# Reshaping a nanobody against a B12-binding domain

The starting design is a 118-residue nanobody that sits across helices and loops of a B12-binding domain-containing protein from Pseudonocardiaceae.

Target sequence: AGPAPDGPTGRHGGRGLRLPDAAPRVRGLGRAALALDPVALDAVLADSIAAVGVAATWDEVARPVLVAIAERWERTATGVETEHLLSECLLRAFHRVVDATTVTRPARPVLLAAVPDEVHTLPLAALAAVLAERGIGARPLASLPEASLRAAVDRTGPAAVFLWAHAPGPHLVGLFADLPRPRPGCRWIVGGPGWAGQDLPADVRRCGSLDDAADQVERAGTG

Starting nanobody: QVQLVESGGGLVQAGGSLRLSCAASGSTSVILYMGWYRQAPGKERELVAAIQIRSGATYYADSVKGRFTISRDNAKNTVYLQMNSLKPEDTAVYYCAAALNYESEPYWGQGTQVTVSS

This is the structural model for those sequences.
Amino acid sequence: AGPAPDGPTGRHGGRGLRLPDAAPRVRGLGRAALALDPVALDAVLADSIAAVGVAATWDEVARPVLVAIAERWERTATGVETEHLLSECLLRAFHRVVDATTVTRPARPVLLAAVPDEVHTLPLAALAAVLAERGIGARPLASLPEASLRAAVDRTGPAAVFLWAHAPGPHLVGLFADLPRPRPGCRWIVGGPGWAGQDLPADVRRCGSLDDAADQVERAGTG
Amino acid sequence: QVQLVESGGGLVQAGGSLRLSCAASGSTSVILYMGWYRQAPGKERELVAAIQIRSGATYYADSVKGRFTISRDNAKNTVYLQMNSLKPEDTAVYYCAAALNYESEPYWGQGTQVTVSS
Repeated sequence: AGPAPDGPTGRHGGRGLRLPDAAPRVRGLGRAALALDPVALDAVLADSIAAVGVAATWDEVARPVLVAIAERWERTATGVETEHLLSECLLRAFHRVVDATTVTRPARPVLLAAVPDEVHTLPLAALAAVLAERGIGARPLASLPEASLRAAVDRTGPAAVFLWAHAPGPHLVGLFADLPRPRPGCRWIVGGPGWAGQDLPADVRRCGSLDDAADQVERAGTG
Repeated sequence: QVQLVESGGGLVQAGGSLRLSCAASGSTSVILYMGWYRQAPGKERELVAAIQIRSGATYYADSVKGRFTISRDNAKNTVYLQMNSLKPEDTAVYYCAAALNYESEPYWGQGTQVTVSS
């Protein structure tokens, strides 16, 4: 990591983000976020994605800044607007990757969804962008009620379905007992901490990172 | 980035009570939920109870609903599991877990044994 000096990144009343020993790109994104500067945010994100790709940008640049913003919010009761703007810029950056990339349209689609009541769909956009970098087209469907997920699977016969969940809840219990098993088989992949301790069929794959999720999708023969 | 330390396990007769505690340290301000999981010998780890930090919303497995209560002391970054009317089938290692915002895996404690004798 670069040896840039550690200093305050805030420009609003002297309360900055806590990013000790952060690389220059991380600190630059943090400064742009606190300044509420979407042009600077877009530029830092685009540069990072070009240099190290979507997965590394998400894991090493965006998430540390999002965490720092959340910690500042808890400390100061301010800054939800900072998180919202950064999230919008991240979504835009990921969509730009998908739009700029020529992807193979497989005969059987890849569906990306979040479980019911999941409001944070940024991981789905990030995964779609990682898949696009690998030449794989995906269909992000946001959060879906169980019946809607079943209908999408029945209608499209997908090669893979990725399901994101942050938190456990009653709607995860028995979910796979009611979901279709199309022929040829569909690779079911789950991500997010909400799936911990859930009784999952042996053919459902757990993943711990964007790259792991993308690897599992690729193994479904869509790539 | 988060360490979790469980305490409060032990041996108790059926019908008795225990209170488990889990103290969190590190990046605790970004925890989305904390929960208790258990694993009996030869079985998979299963969710017992969880609490969403900001909303206070709770979730309980059907097997413990009405008998166990999860709660949190935000000032101490500690969650508790009050276990009442214990049954021999509650015997397991109980693990505390925390899920942080923007992380795809929870952090786990090392576990505390609960043994319920008949």

Numbering runs sequentially along each chain, without an antibody scheme. Every structure and binding outcome here is a computer prediction rather than a measurement.

The nanobody's CDR1 lies against the target's helix at Val67 to Glu74 and reaches its loop at His166. CDR2 meets the same helix and loop, while CDR3 stretches from the target's Arg63 to Trp164 and Pro193. Framework residues rest on the target's Pro168 and Ala196. Each variant is made from, and compared with, the baseline: the best design so far.

## The CDR3 and CDR2 tyrosine sites

With Y102T in CDR3, predicted affinity falls sharply. The nanobody's Tyr102 packs against the target's Arg63 and Leu66 and hydrogen bonds to Glu83. The threonine variant cannot be placed reliably, perhaps because so short a side chain cannot cover the same surface.

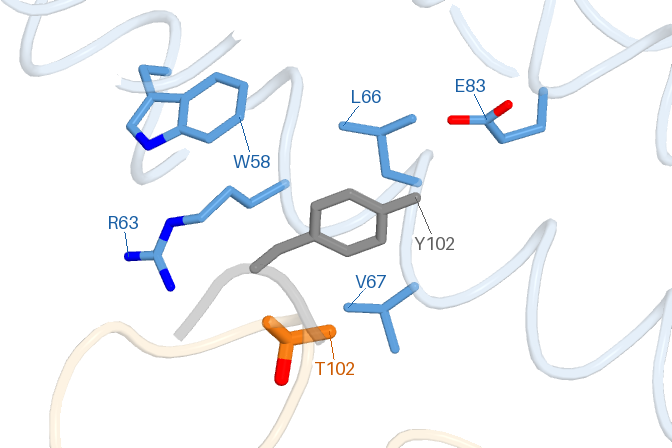
Y102T, laid onto the earlier design's pose near the target's Arg63, Leu66 and Glu83, with the old side chain gray, the new one orange and target residues blue. In every panel, a dashed line is a polar contact in that particular model; some don't hold up in repeat predictions, and the text doesn't count them.

Q52Y, in CDR2, brings a large decrease in predicted affinity. The original glutamine only grazes the target's Ala167, and the variant has no dependable docked position. A ring may be too bulky here, but no contacts are available to confirm that.

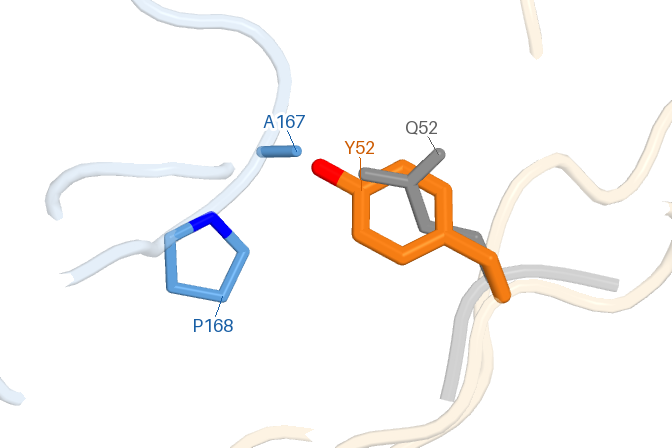
Q52Y beside the target's Ala167 and Pro168.

## The surfaces around the target's Trp164 and His166

When S29A in CDR1 is paired with S104F in CDR3, predicted affinity rises sharply. Ser104 touched the target's Trp164 and hydrogen bonded to the Gly208 backbone. Phe104 spreads across Trp164, Gly191 and Cys207 through Leu210, and forms a backbone hydrogen bond with Gly192. Ala29 keeps the serine's contacts with the target's Glu71 and Glu74 and adds Ala70.

Burying a ring in this largely nonpolar pocket is a plausible explanation, though the pairing prevents crediting either replacement alone. Both enter the baseline.

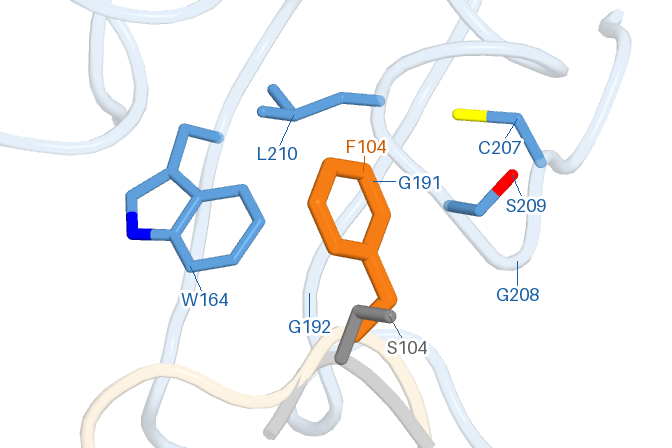
S104F among the target's Trp164, Gly192 and Cys207 through Leu210.

Predicted affinity decreases with L100N and F104N, both in CDR3. The nanobody's position 100 stays at the margin of the interface. Asn104 hydrogen bonds to the target's Gly208 backbone but retains packing only there and on Trp164, suggesting that a small polar group is a poor substitute for the ring.

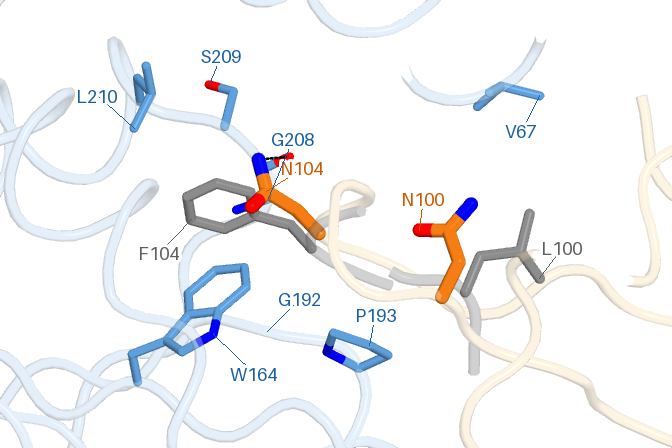
F104N and L100N with the target's Val67, Trp164, Pro193 and Gly208.

N101S in CDR3 leaves predicted affinity about level. The baseline's Asn101 hydrogen bonds to the target's His166, which serine merely brushes, so that bond seems to contribute little. The baseline stands.

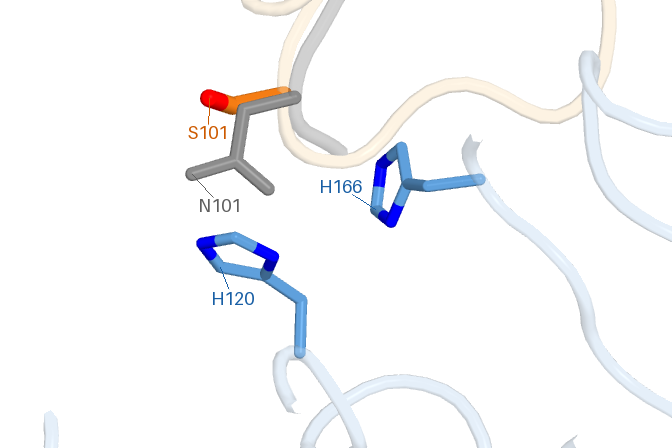
N101S near the target's His120 and His166.

## CDR3 between the target's Arg63 and Pro193

After E103D, predicted affinity hardly moves. Aspartate is shorter than glutamate but still forms the salt bridge to the target's Arg63. Either acid appears to serve, and the baseline keeps Glu103.

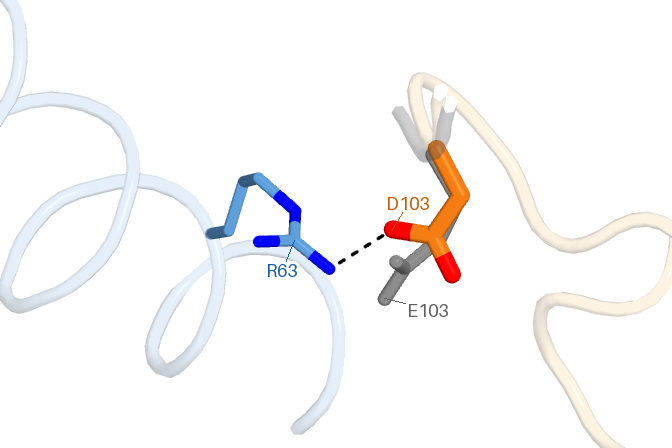
E103D opposite the target's Arg63.

Combining Y102R with P106W lowers predicted affinity steeply. Arg102 loses the tyrosine's packing on the target's Arg63, while gaining a salt bridge to Glu83 and a hydrogen bond to Ser87. Trp106 retains the proline's contacts with the target's Pro193 and Ala196, adding Pro168 and a bond to the Pro193 backbone. These gains do not explain the drop. Burying a charge or losing proline's rigidity could each be costly.

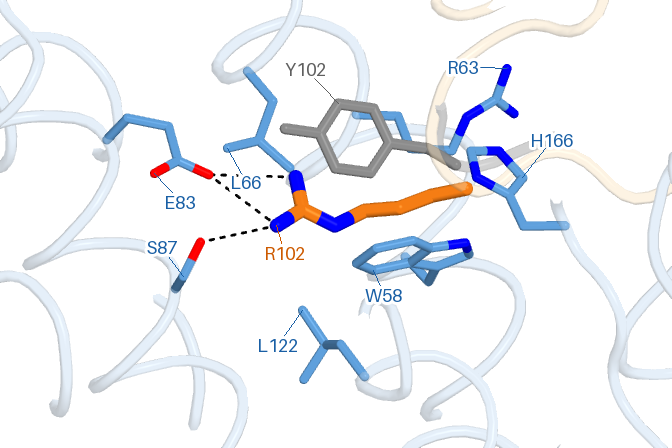
Y102R among the target's Trp58, Arg63, Leu66, Glu83 and Ser87.

N101L increases predicted affinity. Leucine gives up the asparagine's hydrogen bond to the target's His166 and packs against His120 instead. The nanobody's Tyr102 also reaches His120, and its Tyr33 and Ala50 gain contact with the target's His166 and Pro168, respectively. A histidine ring offers a flat packing surface, which may suit leucine better than a polar side chain. Leu101 joins the baseline.

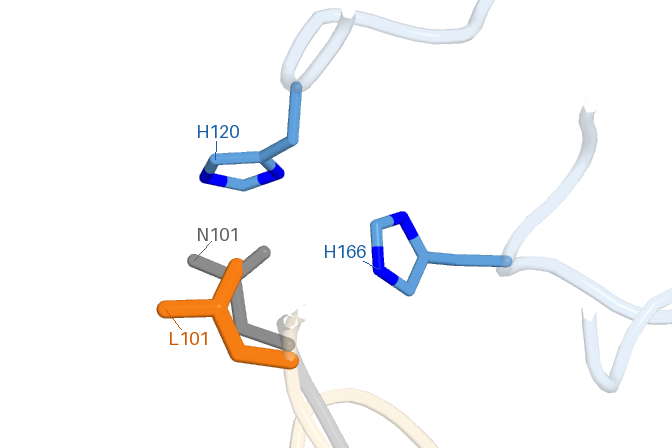
N101L beside the target's His120 and His166.

For L100R, predicted affinity is essentially unchanged. Leucine only skims the target's His166, and arginine does the same to His166 and Val67. This position probably lies too far out for its chemistry to matter much, and Leu100 stays.

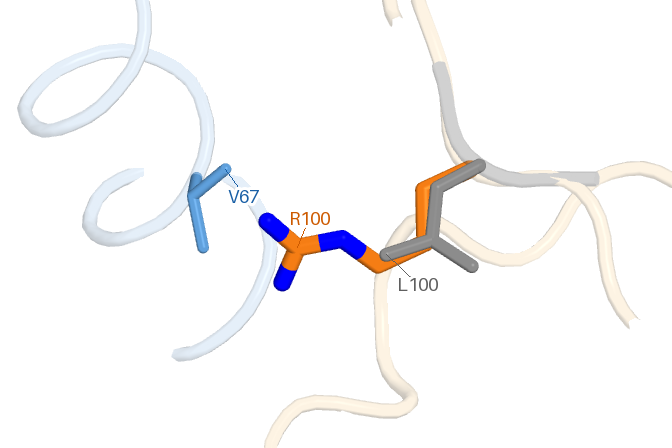
L100R near the target's Val67.

Predicted affinity falls a long way when E103D accompanies F104L. Asp103 preserves the salt bridge to the target's Arg63. Leu104 packs on the target's Trp164, Gly208 and Ser209, but loses Phe162, Gly191, Cys207, Leu210 and the Gly192 backbone bond. Since E103D alone was neutral on the previous baseline, leucine is the likelier cause. Being hydrophobic seems insufficient here without the ring's size and shape.

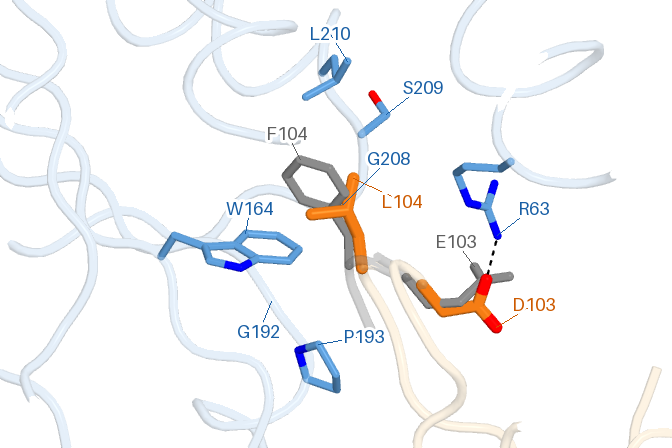
F104L and E103D with the target's Arg63, Trp164, Gly208 and Ser209.

The CDR3 pair A99I and P106Y produces a large fall in predicted affinity. Ile99 extends the alanine's contact with the target's Pro193 to His166 and Pro168, while Tyr106 covers Pro193 and Ala196 as proline did. Elsewhere, the nanobody's Ala29, Tyr33 and Ala50 each lose packing. The added bulk may nudge the nanobody out of position, though neither replacement is tested alone.

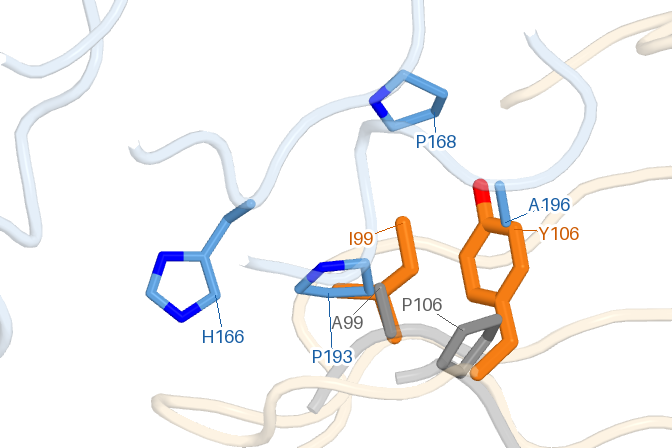
P106Y and A99I with the target's His166, Pro168, Pro193 and Ala196.

## CDR1, CDR2 and their CDR3 neighbors

Under L32A in CDR1, predicted affinity decreases. Leucine packs against the target's His166, which alanine scarcely reaches, and the nanobody's Tyr33 loses its contact with that histidine too. Leucine's bulk seems to help this patch fit together.

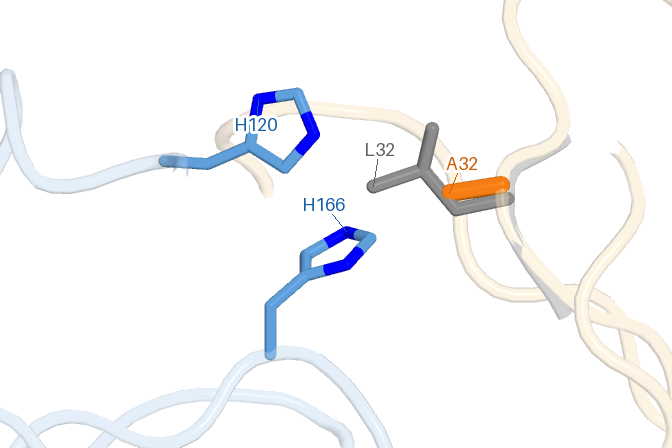
L32A near the target's His120 and His166.

L32N together with Y102T also lowers predicted affinity. Asn32 still packs on the target's His166 and adds a hydrogen bond to it. The baseline's Tyr102 now spans the target's Trp58, Arg63, Leu66, His120, Leu122, Pro123 and His166, whereas threonine holds only Trp58 and Arg63. That lost coverage fits the earlier Y102T result, although Asn32 may share responsibility.

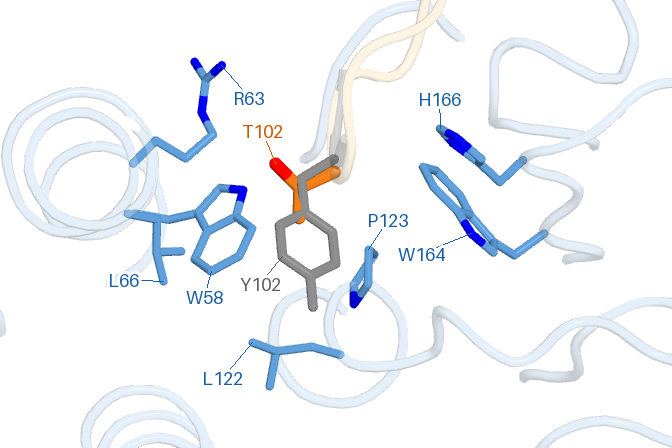
Y102T with the target's Trp58, Arg63, Leu66, Leu122, Pro123 and His166.

With R54V and Y59N in CDR2, predicted affinity holds roughly steady. The nanobody's Arg54, salt-bridged to the target's Glu74 at the start, only grazes Trp73 in this baseline, and valine makes no lasting contact. Asn59 keeps the tyrosine's packing on the target's Pro170 and trades Gly169 for a hydrogen bond to the Pro168 backbone. This edge looks tolerant, and neither replacement is carried forward.

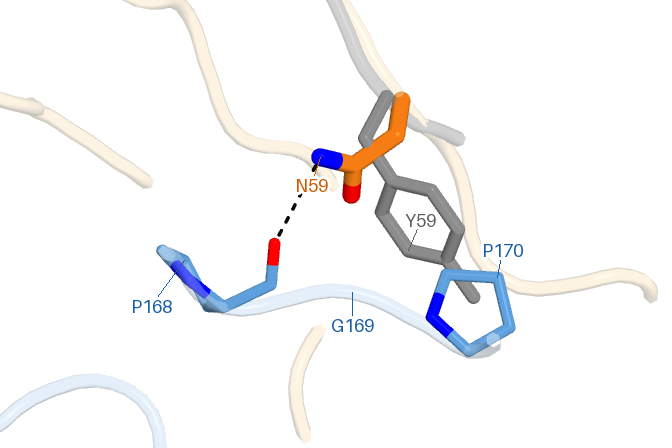
Y59N along the target's Pro168, Gly169 and Pro170.

A29S in CDR1 plus F104D in CDR3 sends predicted affinity sharply down. Ser29 keeps only Glu74 of the alanine's target contacts. Asp104 abandons most of the phenylalanine's pocket, packing just on the target's Gly208 and sitting near its Asp59. Lost packing and repulsion between like charges probably both contribute.

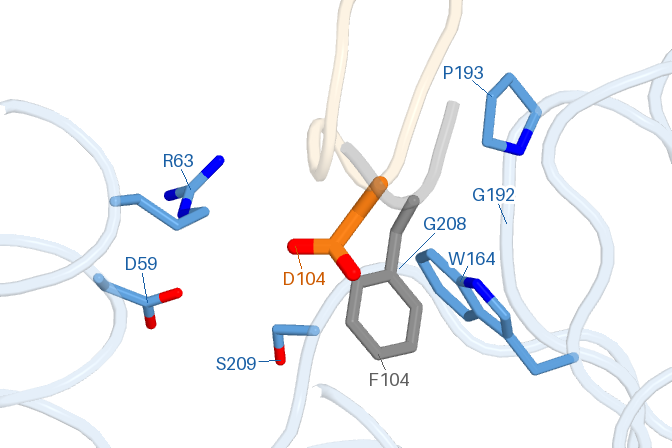
F104D with the target's Asp59, Trp164 and Gly208.

## The interface as a whole

The best design carries S29A, N101L and S104F. Its predicted affinity is far above that of the starting nanobody, and its interface is modelled with confidence.

Final nanobody: QVQLVESGGGLVQAGGSLRLSCAASGSTAVILYMGWYRQAPGKERELVAAIQIRSGATYYADSVKGRFTISRDNAKNTVYLQMNSLKPEDTAVYYCAAALLYEFEPYWGQGTQVTVSS

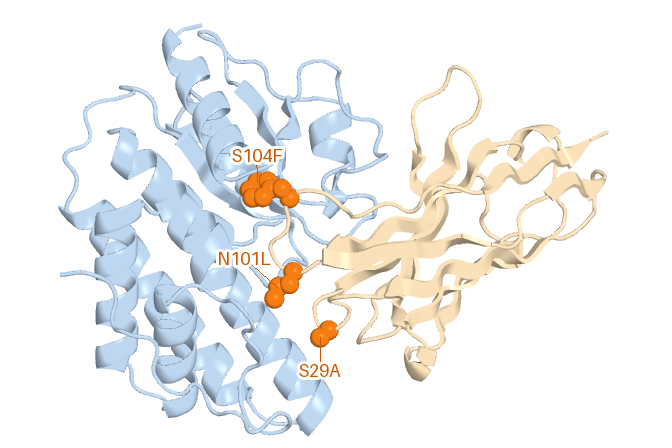
The final complex, with the target pale blue, the nanobody pale orange and side chains that differ from the start shown as orange spheres.

The predictions favor an interface carried by aromatic and nonpolar side chains in CDR3. The nanobody's Phe104 fills the pocket beside the target's Trp164, and its Tyr102 covers the surface from Trp58 to His166. Leucines at nanobody positions 101 and 32 suit the target's His120 and His166, respectively. Either acid at nanobody position 103 can pair with the target's Arg63. Ala29 fits against the target's helix, though its own contribution is never isolated.

Nanobody positions 54, 59 and 100 appear more forgiving. The predictions argue against smaller or charged replacements at 102 and 104, against trimming Leu32, and against tyrosine at 52. They also suggest keeping Ala99 and Pro106 compact, although that evidence comes from paired replacements. On this target, close packing generally appears more valuable than an extra hydrogen bond.